The surface covered by this antibody Fv lay mostly along two helical stretches of its target, a DUF3788 domain-containing protein. One stretch was largely polar, with asparagines, an aspartate and lysines, while the other was rich in leucine. All the structures and binding changes described here were predicted by computation, not observed in an experiment.

Target sequence: MNWQDAFFQDTKPTFEQINEFINNPLWDKLNKTLVSTYNVEPKLEYSKCSMQRGWNVKYKKRGKSLCTLYPQEGYFKALVIVSESNRVEVDLFINTCCDYIKKIYNEVNFFNGSKWLMIQVDSLLVLNDMLELIKFRA

Starting design: VH: QVQLVQSGAEVKKPGASVKVSCKASGYTFTNYFINWVRQAPGQGLEWMGEIIPDSGRAYYDEKFQGRVTMTRDTSISTAYMELSRLRSDDTAVYYCARLAEKLSVGFDYWGQGTTVTVSS VL: DIQMTQSPSFLSASVGDRVTITCRASQSIYSSLAWYQQKPEKAPKRLIYKASTLQSGVPSRFSGSGSGTEFTLTISSLQPEDFATYYCQQYAAYPLTFGQGTKLEIK

Predicted complex (target, then binder):
């Protein structure tokens, strides 16, 4: 079942329901790490965008997006923004990442001074690279 | 200072259940995940599953799904693993292990192990 | 599932020898690998994580190398207390998996 079909705009899920839908320890690990590292709390928001329709989970620190998370069955997607001001440092870091992260980063162009990376998170390897990318945002 | 102290050895008959405890000390129990790993005599290490002490949610290797239950009691910083419908090939040493903190890099602390013997 | 294969399964060596144990992953795990030492009737002890980072308190004669699918644990000058069974473990993906072990014996 697709996430967008499980919860409509008028049927807001609980975080426990989101966790059960994903049913993957990567989700628990991500959320625990973000809360403990940045002292922030997640917020639920509904998106009507046809490409990302449904309830998503947002983390922000001092008005800046750390990531936006999109539940899927067995995994999740994460939108992570890379600022052009950090480009040199991130370009070097990307060379140490797994091939998937390298591919996503190199295929996305800067728009209005940032890259918007939509990352499918289905392994510890990808999760760890994603968490390192988020450090540049914080 | 971090310690994981497990309950004592158990002898069980086939078809019974066993519940092993793992008491944590020296750290904030709800900040780390607890994994269970077993080792049959003369065999290697086998991952069974992981519990998140904060929420109480657990994730099991498919081969144990339906027979294993992992729980915890945060008031006494203790994790539990219960294995039901025991068979002779469940004879093993059962370990709890703490998943290392952020950017997880394996198991940094292990309990001493609990021997479970399943015999007729 | 990611399969981890160690070689050799059994190794006989003398004090002072240089020993190399290898671990192969069925797919790339990059550097998401740990090495453990286990003595008889004892819990495993982590020696190395991130393929090459030495755990605090572990003697410098232990070293790890490799990335991708092939990894090596090296003991530069074997000591009597190093006779044990060694396991590699991947943590790139669930389920977490271990190599079958390498038993290192004297002589």
């Amino acid at each position: 079942m697709n996430w967008q079909d499980a919860f409509f705009q008028d049927t807001k899920p609980t975080f426990e329901q989101i966790n059960e839908f994903i049913n993957n320890p990567l989700w628990d690990k991500l959320n625990k790490t973000l809360v403990s590292t940045y002292n922030v709390e997640p917020k639920l928001e509904y998106s009507k965008c046809s490409m990302q329709r449904g309830w998503n989970v947002k983390y922000k620190k001092r008005g800046k997006s750390l990531c936006t998370l999109y539940p899927q069955e067995g995994y999740f997607k994460a939108l992570v923004i890379v600022s052009e001001s950090n480009r040199v440092e991130v370009d070097l870091f990307i060379n140490t990442c797994c091939d998937y992260i390298k591919k996503i980063y190199n295929e996305v162009n800067f728009f209005n001074g940032s890259k918007w990376l939509m990352i499918q998170v289905d392994s510890l390897l990808v999760l760890n690279d994603m968490l390192e990318l988020i450090k540049f945002r914080a | 200072q971090v310690q994981l102290v497990q309950s004592g050895a158990e002898v069980k008959k086939p078809g019974a259940s066993v519940k092993v405890s793992c008491k944590a000390s020296g750290y904030t129990f709800t900040n780390y995940f607890i994994n269970w790993v077993r080792q049959a005599p003369g065999q290697g290490l086998e991952w069974m599953g992981e519990i998140i002490p904060d929420s109480g949610r657990a994730y099991y290797d498919e081969k144990f799904q339906g027979r294993v239950t992992m729980t915890r009691d945060t008031s006494i910083s203790t994790a539990y693993m219960e294995l039901s419908r025991l068979r002779s090939d469940d004879t093993a040493v059962y370990y709890c292990a703490r998943l290392a903190e952020k950017l997880s890099v394996g198991f940094d602390y292990w309990g001493q192990g609990t021997t479970v013997t399943v015999s007729s | 599932d990611i399969q981890m294969t160690q070689s050799p399964s059994f190794l006989s060596a003398s004090v002072g020898d240089r020993v190399t144990i290898t671990c192969r992953a069925s797919q790339s795990i990059y550097s998401s690998l740990a090495w453990y030492q286990q003595k008889p009737e004892k819990a495993p002890k982590r020696l190395i994580y991130k393929a090459s980072t030495l755990q605090s308190g572990v003697p410098s004669r232990f070293s790890g190398s490799g990335s991708g699918t092939e990894f090596t644990l090296t003991i530069s000058s074997l000591q009597p207390e190093d006779f044990a069974t060694y396991y590699c473990q991947q943590y790139a993906a669930y389920p977490l998996t271990f190599g079958q072990g390498t038993k290192l014996e004297i002589k």

Binder residues carry H: for the heavy chain or L: for the light chain, and target residues have no prefix. Numbering runs sequentially along each chain and follows no antibody scheme.

In the starting design, the heavy chain covered the polar stretch, with H:Phe33 against Asp28 and Lys29 and H:Tyr59 hydrogen-bonded to Asp28. The light chain gathered around Leu124 and Leu125.

The first trial made the change H:R57K, and predicted binding worsened. In CDR-H2, H:Arg57 had rested against Asn19 and hydrogen-bonded to it. Lysine kept the charge but lacked arginine's broad, hydrogen-bonding guanidinium group, so charge alone was probably not enough. The variant could not be placed reliably on the target, and the starting design remained the running best.

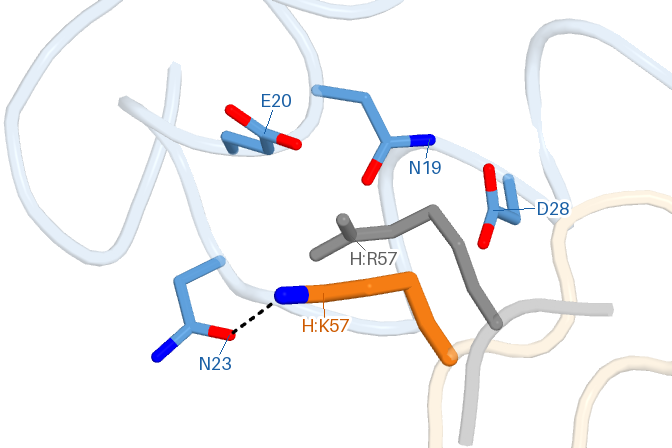
H:R57K near Asn19, Glu20, Asn23 and Asp28, with the old side chain in gray, the new one in orange and target residues in blue. Dashes in these pictures mark polar contacts in a single prediction; the discussion ignores those that don't recur across predictions.

With L:A92M, the binder was predicted to bind far worse. The backbone of L:Ala92, in CDR-L3, had hydrogen-bonded to the backbone of Leu124 and Leu125, and the residue nestled against Leu125. Main chains that close leave little room, and methionine may have forced them apart, though no trustworthy structure emerged to confirm it. Alanine stayed.

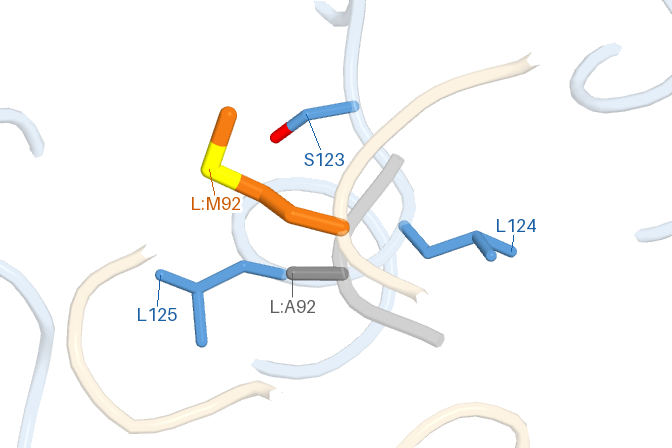
L:A92M beside Ser123, Leu124 and Leu125.

Once H:L99E was engineered into CDR-H3, the target was expected to find the binder a tighter partner. Leucine had only grazed Lys29, whereas glutamate formed a salt bridge with it. Giving the lysine an opposite charge in place of a greasy neighbour was the likely benefit. This variant became the running best.

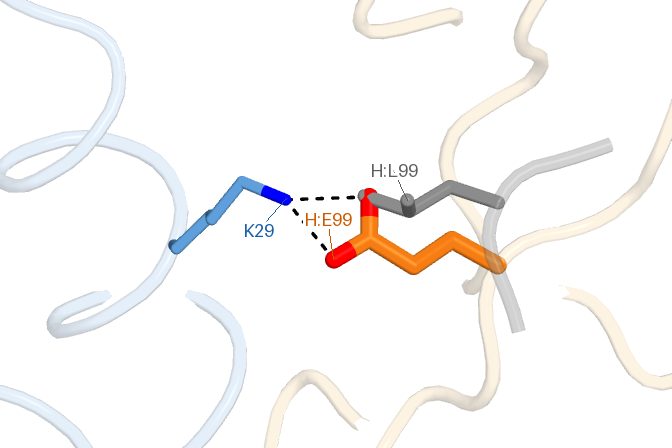
H:L99E with the target's Lys29.

When L:Y91L was added in CDR-L3, modelled recognition of the target improved. Tyrosine had brushed Leu124 and Asn128, and leucine merely brushed Leu124, so its own contacts did not explain the gain. Elsewhere, however, H:Tyr59 settled against Asp28, H:Leu103 met Leu127, and H:Ser104 gained a hydrogen bond to Asn128. The smaller side chain may have let the surrounding loops seat better. The change was carried forward with H:L99E.

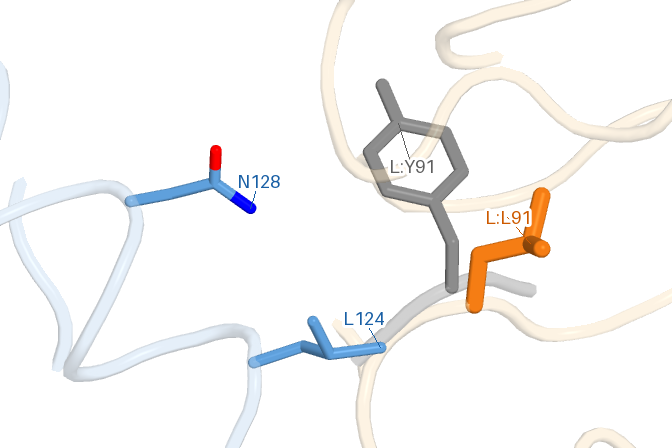
L:Y91L near Leu124 and Asn128.

The L:Y94A variant showed greatly reduced binding in the prediction. From CDR-L3, L:Tyr94 had spanned both stretches of the site, lying against Pro25 and Leu124 and hydrogen-bonding to Lys29. Alanine made no lasting contact, and H:Tyr59 lost its packing against Asp28. A hydrogen bond gained between H:Arg57 and Asn19 apparently could not compensate, and the tyrosine was kept.

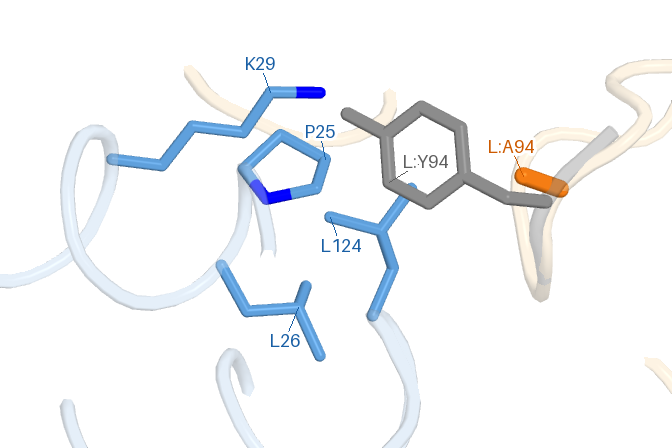
L:Y94A among Pro25, Leu26, Lys29 and Leu124.

The computed grip of the H:N31A/L:A92W variant loosened sharply. H:Asn31, in CDR-H1, had used its backbone to hydrogen-bond to Lys32, while L:Ala92 had paired with the backbone of Leu124 and Leu125. The variant's position on the target was uncertain. Crowding by tryptophan would fit the earlier methionine result, but this trial could not separate the two changes, and both were dropped.

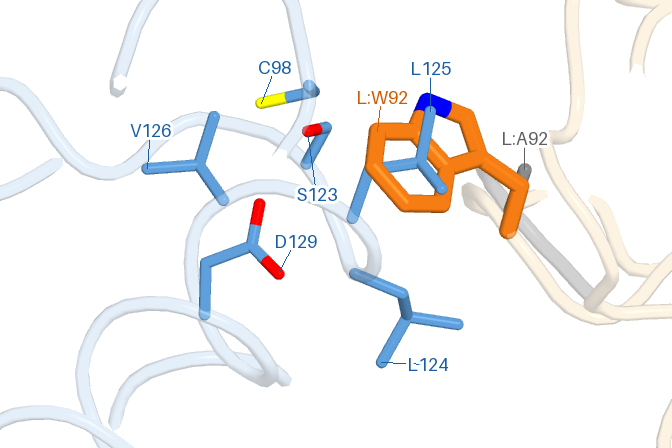
L:A92W, overlaid on the earlier design's pose, near Cys98, Ser123, Leu124 and Leu125.

Predicted binding with H:Y32F held about level. This CDR-H1 tyrosine had made only glancing contact with Lys32, and phenylalanine had no consistent contact at all. The backbone hydrogen bond from H:Thr30 to Lys32 also disappeared, suggesting that neither it nor the tyrosine hydroxyl counted for much. The running best was unchanged.

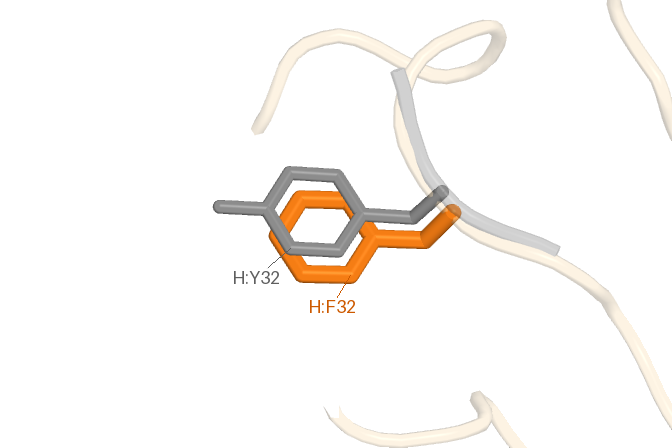
H:Y32F, with no target residue near enough to be drawn.

With H:L103F in CDR-H3, the binder was expected to bind worse. Leucine had fitted against both Lys29 and Leu127, but phenylalanine kept only the Lys29 contact. A flat, rigid ring seemed to match this spot less well than a branched side chain, despite offering more hydrophobic surface. Leucine was retained.

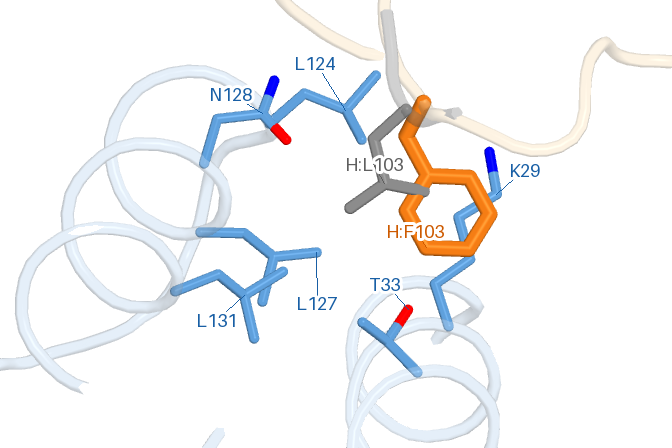
H:L103F with Lys29, Leu127, Asn128 and Leu131 among the surrounding residues.

Given H:R57H, the target was predicted to find the binder a looser partner. In the running best, arginine lay along Asn19 and Glu20 and hydrogen-bonded to Asn23 and the backbone of Asn19. Histidine only skimmed Asn19 and Asp28, probably because it was too short to reach the same partners. The change was set aside.

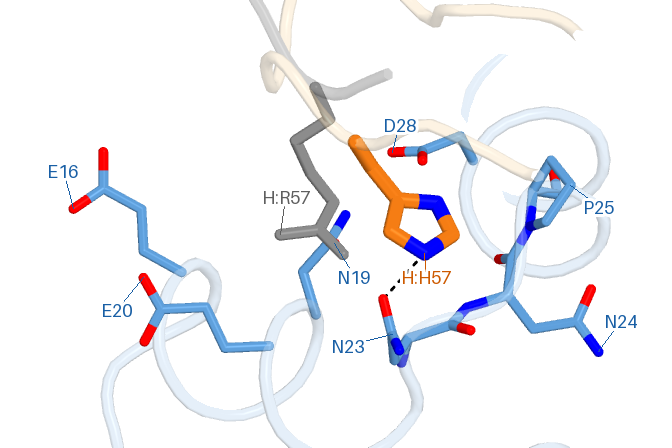
H:R57H near Asn19, Glu20, Asn23 and Asp28.

When H:R57E was made, computed recognition deteriorated severely. Arginine's contacts with Asn19, Glu20 and Asn23 gave way to a complex too uncertain to interpret. With Glu16, Glu20 and Asp28 nearby, a negative charge was plausibly repelled, which would explain why glutamate cost more than lysine or histidine. Arginine again stayed.

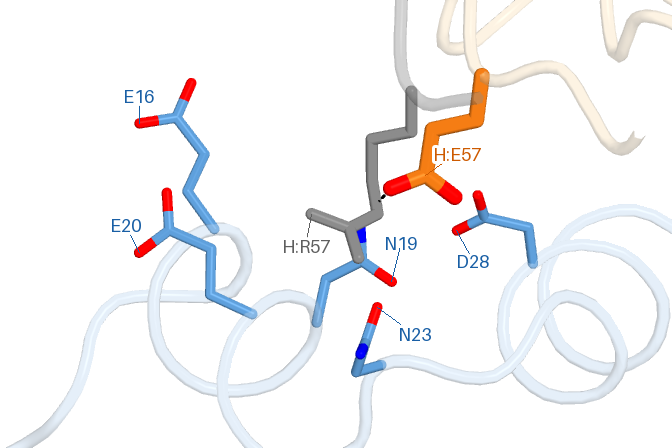
H:R57E with Glu16, Asn19, Glu20, Asn23 and Asp28.

The H:S104L/L:A93N variant showed improved binding in the model. In CDR-H3, serine's hydrogen bond to Asn128 was exchanged for leucine's packing against Leu124, Leu125 and Asn128. In CDR-L3, alanine had scarcely reached Leu124, whereas asparagine hydrogen-bonded to the backbone of Asp122 and leaned on Ser123. Covering the leucines and securing the adjacent loop could each have helped, but neither change was tried alone. Both joined the running best.

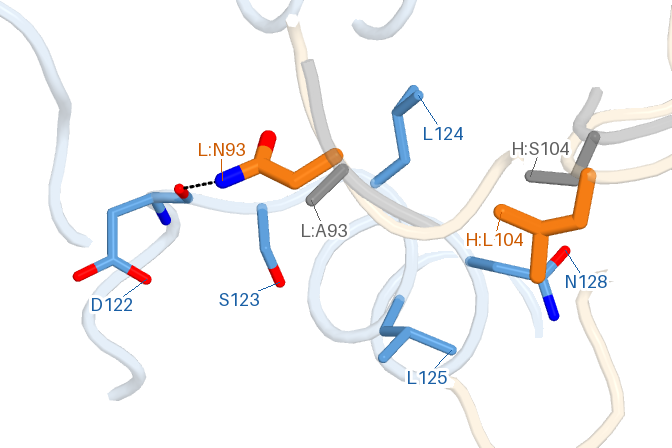
H:S104L/L:A93N around Asp122, Ser123, Leu124, Leu125 and Asn128.

The modelled grip of the L:Y94L variant loosened. Leucine preserved tyrosine's contact with Pro25 but lost the packing against Leu124 and the hydrogen bond to Lys29. Next door, L:Asn93 lost its bond to the Asp122 backbone. A medium-sized hydrophobic residue appeared to do only part of tyrosine's job, though more than alanine had, and it was not kept.

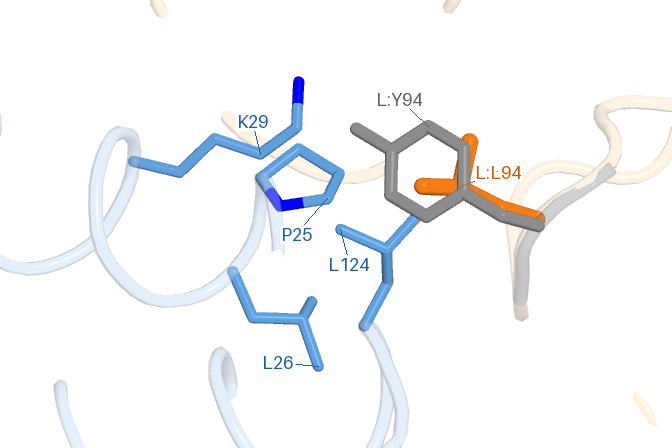
L:Y94L beside Pro25, Leu26, Lys29 and Leu124.

Binding with H:S55T/L:S28P was predicted to hold roughly steady. Threonine in CDR-H2 just grazed Asp28, and proline in CDR-L1 just grazed Leu125, as the serines had before them. Both positions seemed peripheral, and the running best kept its serines.

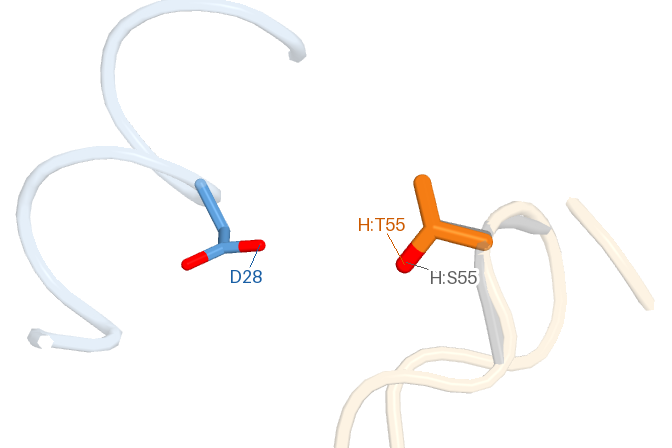
H:S55T with the target's Asp28.

With L:Y94R, the binder was computed to bind far worse. Arginine still lay against Pro25 and Leu124, but tyrosine's hydrogen bond to Lys29 was gone. So were the packing of H:Phe33 against Lys32, that of H:Tyr59 against Asp28, and the bond from L:Asn93 to the Asp122 backbone. A positive charge beside Lys29 may have unsettled the wider interface. The change was rejected.

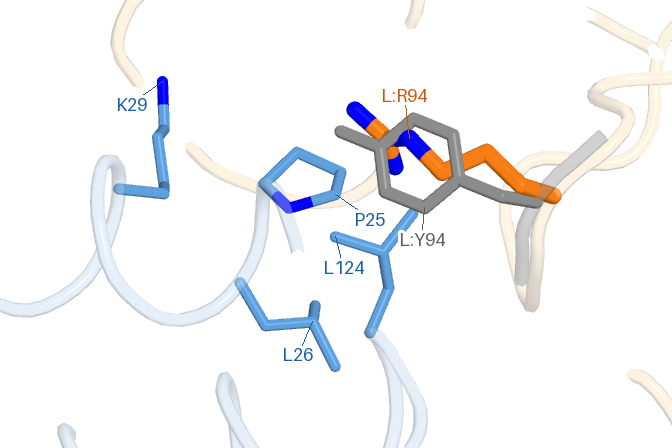
L:Y94R near Pro25, Leu26, Lys29 and Leu124.

The best design of the series carried H:L99E/H:S104L/L:Y91L/L:A93N. It was predicted to bind far better than the start, and its interface was modelled with confidence.

Final design: VH: QVQLVQSGAEVKKPGASVKVSCKASGYTFTNYFINWVRQAPGQGLEWMGEIIPDSGRAYYDEKFQGRVTMTRDTSISTAYMELSRLRSDDTAVYYCAREAEKLLVGFDYWGQGTTVTVSS VL: DIQMTQSPSFLSASVGDRVTITCRASQSIYSSLAWYQQKPEKAPKRLIYKASTLQSGVPSRFSGSGSGTEFTLTISSLQPEDFATYYCQQLANYPLTFGQGTKLEIK

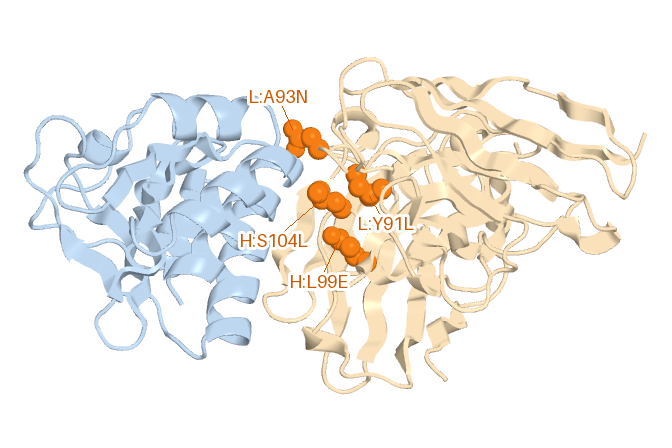
The whole final complex, with the target in pale blue, the binder in pale orange and the side chains of H:L99E/H:S104L/L:Y91L/L:A93N as orange spheres.

On the polar stretch, the predictions favored complementary charge with enough reach. H:Glu99 paired with Lys29, as did H:Glu50 in the final complex, where H:Arg57 lay against Asn19 and formed a salt bridge with Asp28. On the leucine-rich stretch, they favored branched hydrophobic side chains: H:Leu103, L:Leu91 at the margin, and H:Leu104, which was tested only alongside the hydrogen-bonding L:Asn93. Small L:Ala92 suited the close backbone pairing with Leu124 and Leu125, and L:Tyr94 joined the two stretches with an aromatic ring and a hydroxyl.

The predictions argued against bulk at L:Ala92, phenylalanine at H:Leu103, and a smaller or positively charged substitute for L:Tyr94. They also disfavored every replacement tried for H:Arg57, the acidic one most of all.